Client: My target is a DnaA N-terminal domain-containing protein from Calidifontibacillus erzurumensis: MEKTNAKKAGTCVLYSIQKGAIDSKELQQLWTKVQNHLENQLSKQSYETWVKPTELLEINHFKRETIIAVPNEFAQDWLQSRYTKIFKEALYNVTNCCFRVIFVERKEAES

The starting binder is a nanobody: EVQLVESGGGVVQPGGSLRLSCVASRIAIDELLMAWYRQTPGNQRDWLATILYSGRTGYADSVKGRFTVSRDNAKNTVYLQMNSLRPEDTALYYCRDLKFKYWGQGTLVTVSS

Modelled complex:
């Protein structure tokens, strides 16, 4: 996929996924790159506790927002307060775009 | 300031259906990331369902297959269609905006014979 290499701050490499054309494999591949970046930045324990269980649910190019699943409300609160900046930086390194990160609870306990 | 107002709660027999509504004011609903929760007395609020910007949805296992979340941008409303209701679904139901973290005031659902 040819991208214009006129490098500018904020130039997004995700143009090819406009209009929600991204499939689940592409989302997972993107998220794996973000997680690998964070693995290189964090201790093994921090990575396995806070980053490894996450999943990218949605990337919204128009809103510049990513929706990231976390296993429970405690993880949601912790990541929002402590990890927002490092996730944003990792996304920037992978995509060359600035995204807001929104952590949402998705994992469910039995009723 | 965003306001979320739930409605549509009531009393229903086991096996019955209800549709809850959550109307947003002062912001377009498609600017929000909406979810439904419920709470029984003495317990924390439990997540039930989320609707993403694309319209993709996620559900708690306890309600999957029985509840459906949907959104109508023209009416600025998110719905929770609840089918095959059981007595254990009796709770106060809330909508929530996950982006700005606002809660509605809740609407009561009672499932009893």
């Amino acid at each position: 996929m040819e991208k214009t290499n006129a490098k500018k701050a904020g130039t997004c490499v995700l143009y090819s996924i406009q209009k929600g054309a991204i499939d689940s494999k592409e989302l997972q591949q993107l998220w794996t790159k973000v997680q690998n970046h964070l693995e290189n930045q964090l201790s093994k324990q921090s990575y396995e506790t806070w980053v490894k269980p996450t999943e990218l649910l949605e990337i919204n190019h128009f809103k510049r927002e990513t929706i990231i699943a976390v296993p429970n409300e405690f993880a949601q609160d912790w990541l929002q307060s402590r990890y927002t900046k490092i996730f944003k930086e990792a996304l920037y390194n992978v995509t060359n775009c600035c995204f807001r990160v929104i952590f949402v609870e998705r994992k469910e306990a039995e009723s | 300031e965003v306001q979320l107002v739930e409605s549509g709660g009531g009393v229903v027999q086991p096996g019955g259906s209800l549709r809850l509504s959550c109307v947003a004011s002062r912001i377009a609903i498609d600017e929000l990331l909406m979810a439904w929760y419920r709470q029984t007395p003495g317990n924390q609020r439990d997540w039930l369902a989320t609707i993403l910007y694309s319209g993709r949805t996620g559900y708690a296992d306890s309600v999957k297959g029985r509840f459906t979340v949907s959104r109508d941008n023209a009416k600025n409303t998110v719905y929770l269609q609840m089918n095959s209701l059981r007595p254990e679904d009796t709770a106060l139901y809330y909508c929530r905006d996950l982006k700005f973290k606002y809660w509605g005031q809740g609407t009561l659902v009672t499932v009893s014979s």

Where does it sit?

Consultant: It covers a hydrophobic patch on the target's strands, formed by Ile67, Ile102 and Val104 and bordered by Glu58, Lys63 and Glu65. Numbering runs sequentially along each chain, without an antibody scheme. All structures and binding effects here are a prediction model's presumably reasonable guesses, not measurements.

Client: Taking the best design so far as the template, what do L33M and Y53T do?

Consultant: They are predicted to be very damaging. In the template, binder Leu33 rests on target Ile67 and Ile102, while binder Tyr53 lies against target Lys63 and hydrogen-bonds to Glu65. Threonine probably cannot reach as far, but the variant has no reliable placement, and either substitution could be responsible.

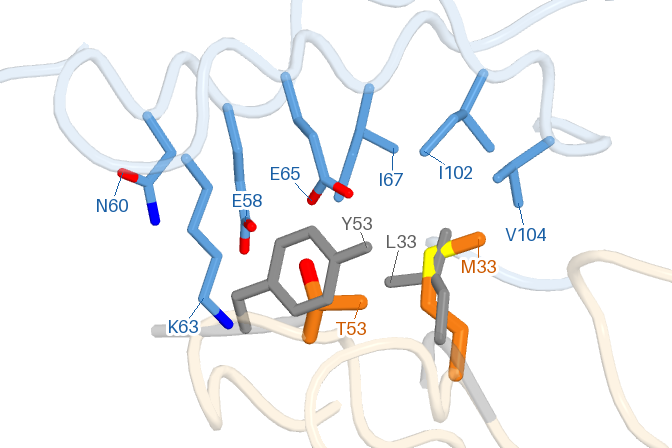
Y53T and L33M near target Lys63, Glu65 and Ile67, with old side chains gray, new ones orange and target residues blue. Each close-up shows one of several predicted models, with close polar atoms joined by dashes; the text counts only contacts that most of the models share.

Client: What about Y53M with S54A?

Consultant: This variant underperforms in silico. It gives up the binder's tyrosine ring and the Ser54 hydroxyl that hydrogen-bonds to target Glu58. Its position is uncertain, so I can only infer that this acidic edge prefers hydrogen-bond donors in CDR2.

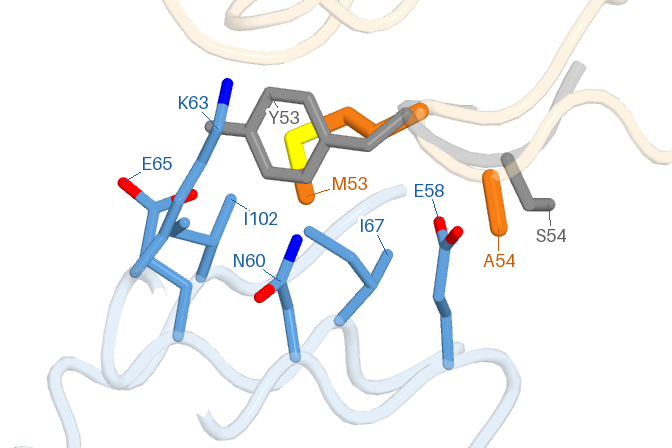
Y53M and S54A beside target Glu58, Lys63 and Glu65.

Client: And E31Q with R56M?

Consultant: Predicted affinity decreases. Binder Glu31 forms a salt bridge with target Lys63, and binder Arg56 hydrogen-bonds to the backbone of target Leu57. Glutamine lacks the charge and methionine the donor groups, so either loss may matter, though no dependable complex emerges to show which.

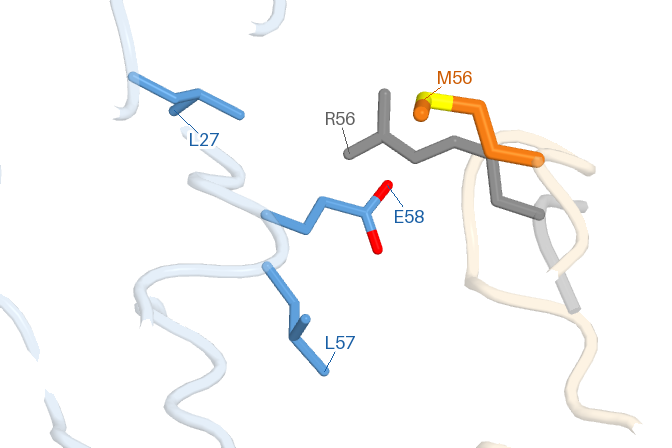
R56M near target Leu57 and Glu58.

Client: How do T50Y and Y53F fare?

Consultant: They are expected to hurt. Binder Thr50 only grazes target Glu105, and a tyrosine there may be too bulky. Phenylalanine at 53 keeps the ring but lacks the hydroxyl for bonding to target Glu65. The variant cannot be placed with confidence, leaving both explanations open.

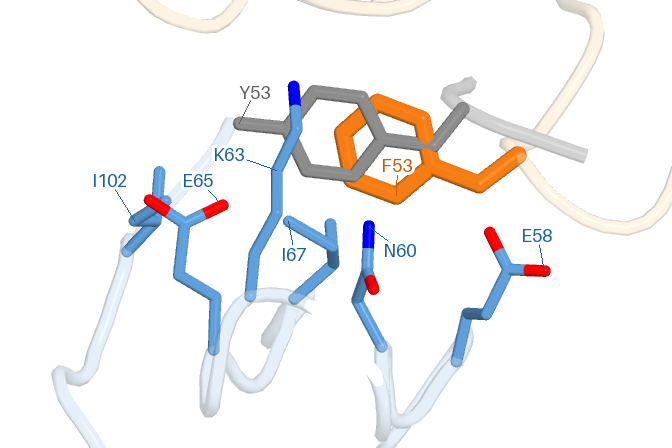
Y53F facing target Lys63, Glu65 and Ile67.

Client: What happens with L52F and R96K?

Consultant: Predicted affinity increases, and this becomes the template. Binder Leu52 lies against target Glu58, whereas the larger Phe52 reaches target Leu57 and Ala109. In CDR3, Arg96 has no steady partner, but Lys96 forms a salt bridge with target Glu108.

The whole nanobody shifts. Its Tyr37 hydrogen-bonds to target Glu108, its Thr50 bonds to that residue's backbone, and its Trp47 moves from target Arg106 to Glu110. This hold on the target's acidic C-terminal stretch plausibly explains the gain, which belongs to the pair of substitutions.

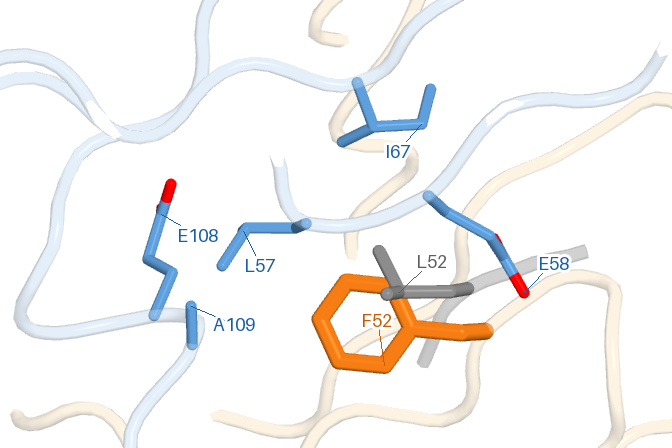
L52F among target Leu57, Glu58 and Ala109.

Client: On that template, what about D30R and Y53H?

Consultant: The pair is expected to reduce affinity sharply. Binder Asp30 makes a backbone hydrogen bond to target Lys63, which Arg30 hardly reaches, perhaps because like charges repel. Binder His53 still touches target Lys63 and bonds to Glu65, but loses tyrosine's contacts with Glu58 and Ile67. Binder Lys101 also lets go of target Gln76.

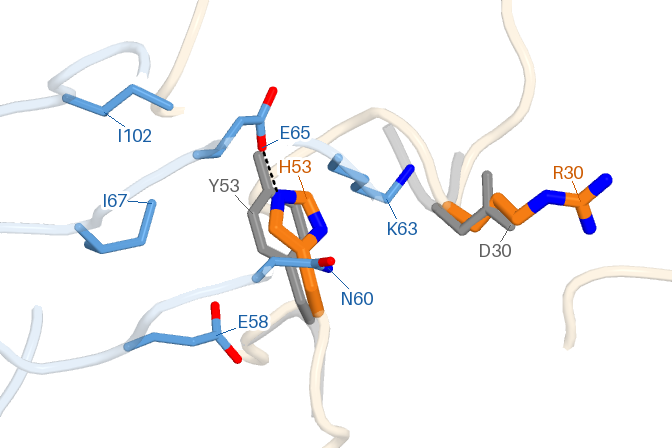
Y53H and D30R around target Glu58, Lys63 and Glu65.

Client: And L33V with R56V?

Consultant: These are predicted to be tolerated, with no real gain, so the template stays. The shorter binder Val33 draws back from target Ile67, but binder Phe52 now packs there, possibly compensating. Binder Arg56 only skims the target in this template, so valine has little to lose. The bond from binder Lys101 to target Gln76 disappears without an evident net cost.

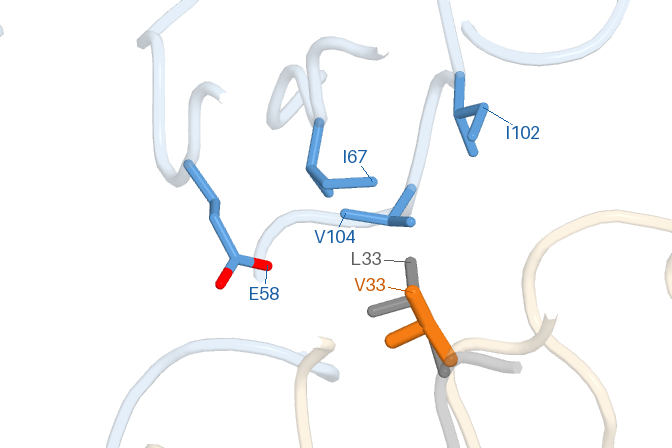
L33V opposite target Ile67, Ile102 and Val104.

Client: What do F52H and L98T do?

Consultant: The variant badly underperforms in silico. Binder Phe52 covers target Leu57 and Ala109, and binder Leu98 leans on target Val104 and Glu108. Both replacements are smaller and more polar, which probably suits that packing poorly, although the resulting arrangement is too uncertain to read.

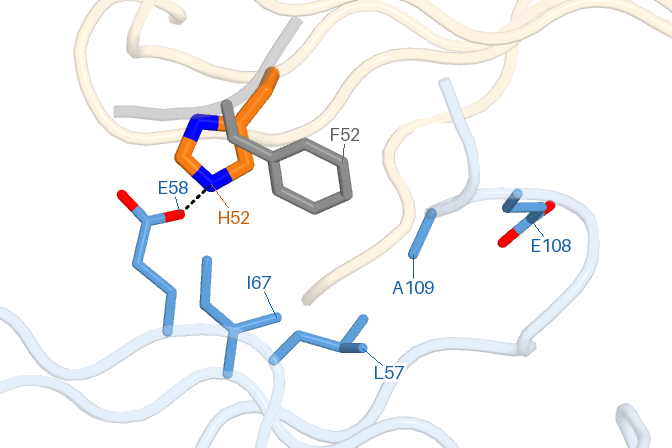
F52H near target Leu57, Ile67 and Ala109.

Client: How about D30N and L98V?

Consultant: They are expected to reduce affinity. Binder Asn30 keeps the backbone bond to target Lys63, and binder Val98 meets target Val104 and Glu108 as leucine does. The contacts do not explain the decline.

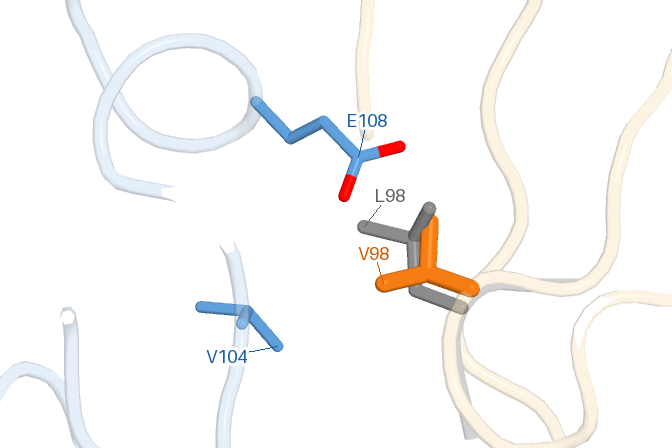
L98V beside target Val104 and Glu108.

Client: What comes of E31D and Y59L?

Consultant: This variant outperforms the template in silico, and both substitutions carry forward. Binder Asp31 keeps the salt bridge to target Lys63 with a shorter side chain. Binder Leu59 loses tyrosine's backbone-to-backbone hydrogen bond with target Glu110 and merely brushes the target's tail. A less flexible salt bridge might help, but the contacts offer no clear reason.

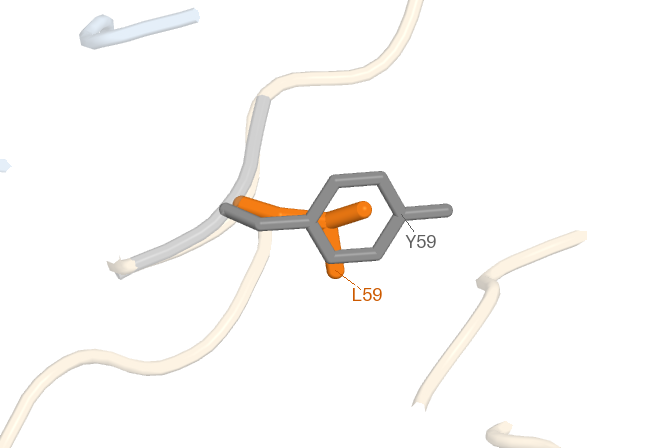
Y59L, with no target residue close enough to be drawn.

Client: And G58R with K99R?

Consultant: Predicted affinity decreases steeply. Binder Gly58 sits at the fringe of target Glu110 and Ser111, while binder Lys99 pairs with target Glu65 and lies on Ile102. Arginine might crowd position 58 or fit position 99 less well despite keeping the charge. There is no trustworthy pose to settle it.

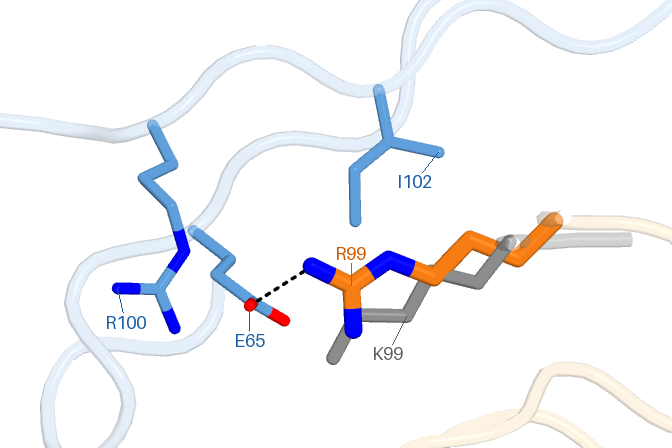
K99R near target Glu65, Arg100 and Ile102.

Client: What does L59N do alone?

Consultant: Predicted affinity is essentially unchanged, and the template keeps Leu59. Binder Asn59 restores the backbone hydrogen bond with target Glu110 that leucine lacks, suggesting that this bond to the tail is worth little overall.

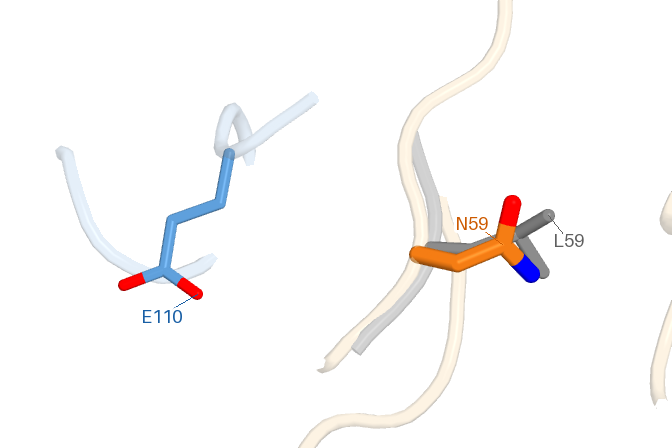
L59N beside target Glu110.

Client: And Y53H alone?

Consultant: It is predicted to be damaging. Binder His53 retains the backbone bond to target Glu58 and the contact with Lys63, but loses the hydrogen bond to Glu65 and the packing against Glu58, Glu65 and Ile67. This isolates the value of tyrosine, whose longer reach seems to serve both the hydrophobic patch and its charged rim.

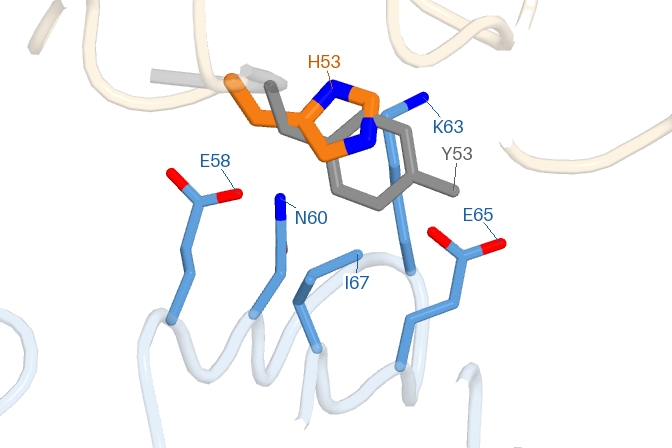
Y53H facing target Glu58, Lys63, Glu65 and Ile67.

Client: What about T50S?

Consultant: It is expected to enhance affinity, and it joins the template. Binder Ser50 hydrogen-bonds to the backbone of target Glu108 just as threonine does, while binder Leu98 comes away from target Val104. No new contact accounts for the gain, though dropping a methyl group may ease a tight fit.

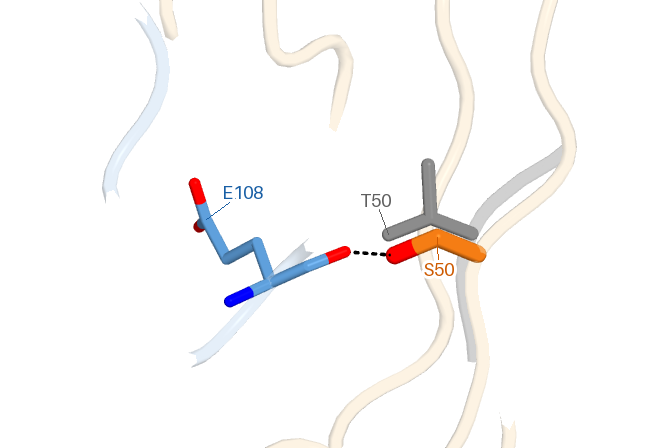
T50S beside target Glu108.

Client: And S50K at the same position?

Consultant: That is expected to hurt greatly. Lysine removes the small hydroxyl that bonds to the backbone of target Glu108, and the nanobody no longer docks convincingly. A positive charge looks attractive near the target's glutamates, but this position probably lacks room for a long side chain.

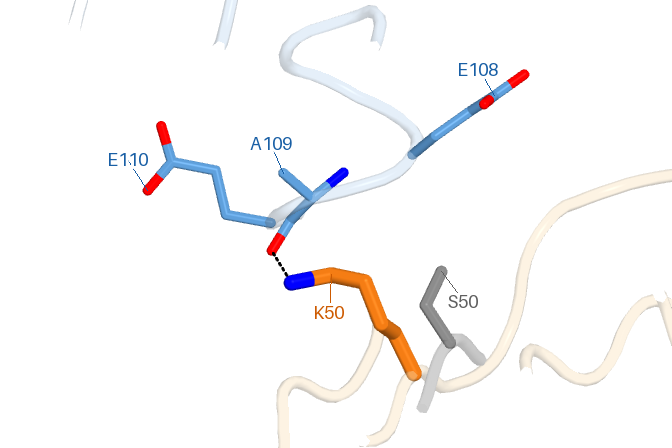
S50K near target Glu108, Ala109 and Glu110.

Client: How do Y53L and K96H fare?

Consultant: They underperform by a wide margin in silico. Binder Leu53 still lies against target Glu65 and Ile67, but without tyrosine's hydrogen bonds or its contact with Lys63. Binder His96, shorter than lysine and mostly neutral, loses the salt bridge to target Glu108. The disruption spreads, as binder Asp30 and Phe52 release target Lys63 and Leu57, respectively, and binder Lys99 approaches the like-charged target Arg100.

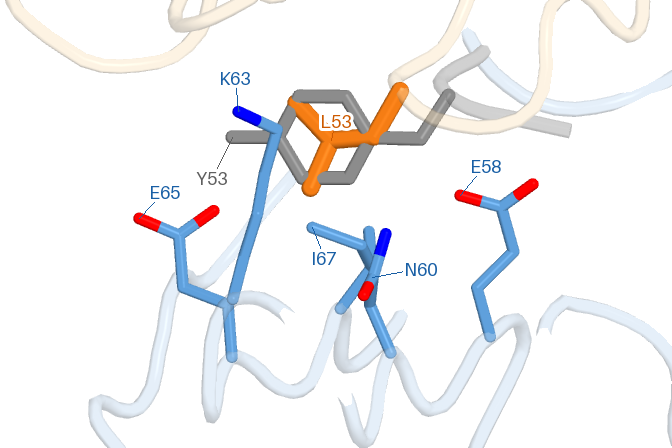
Y53L among target Lys63, Glu65 and Ile67.

Client: What about S50T with K96R?

Consultant: Restoring these starting residues is predicted to be strongly damaging. Both keep their interactions with target Glu108, yet binder Lys101 loses its salt bridges to target Glu73 and Asp77. The bulkier pair may nudge CDR3 away from that helix, so even conservative substitutions could have distant costs.

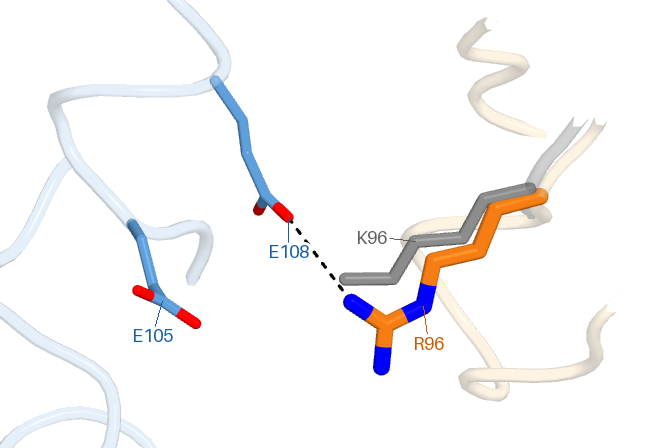
K96R near target Glu105 and Glu108.

Client: Which design comes out best?

Consultant: The one carrying E31D, T50S, L52F, Y59L and R96K. It far outperforms the starting nanobody in silico, and its interface is modelled with confidence. Its sequence is: EVQLVESGGGVVQPGGSLRLSCVASRIAIDDLLMAWYRQTPGNQRDWLASIFYSGRTGLADSVKGRFTVSRDNAKNTVYLQMNSLRPEDTALYYCKDLKFKYWGQGTLVTVSS

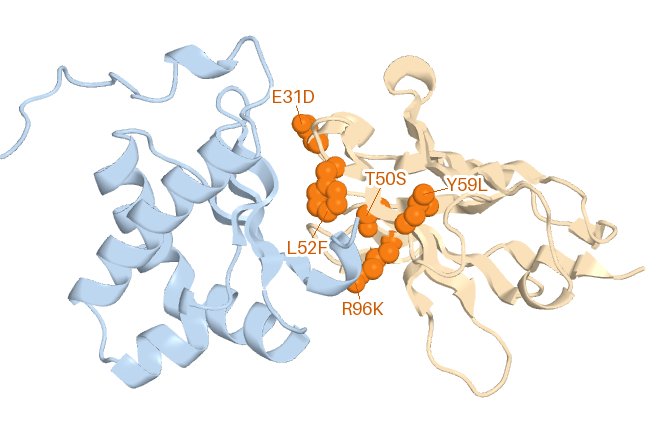
The whole final complex, with the target pale blue, the binder pale orange and side chains that differ from the start as orange spheres.

Client: So what does this target want from a binder?

Consultant: The predictions favor aromatic CDR2 residues on the target's strands, surrounded by matched charges. Binder Phe52 spreads over target Leu57, Glu58, Ile67 and Ala109. Binder Tyr53 combines ring packing with a hydrogen bond to target Glu65, and every variant replacing it fares worse. Small hydroxyl side chains flank this pair, with binder Ser50 bonding to the backbone of target Glu108 and binder Ser54 to target Glu58.

In CDR3, they favor lysines facing the target's acids: Lys96 with Glu108, Lys99 with Glu65, and Lys101 with Glu73 and Asp77. Binder Asp31 supplies the opposite charge for target Lys63, while binder Tyr37, Trp47 and Leu98 close around target Glu108. Binder positions 56 and 59 look more forgiving in the shifted pose.

The predictions argue against bulk at binder position 50, polar replacements at 52 and 98 together, and assuming that arginine can stand in for lysine. The preferences for Ser50 and Tyr53 are the best supported, because single substitutions isolate them, whereas the others rest on paired changes or modelled contacts.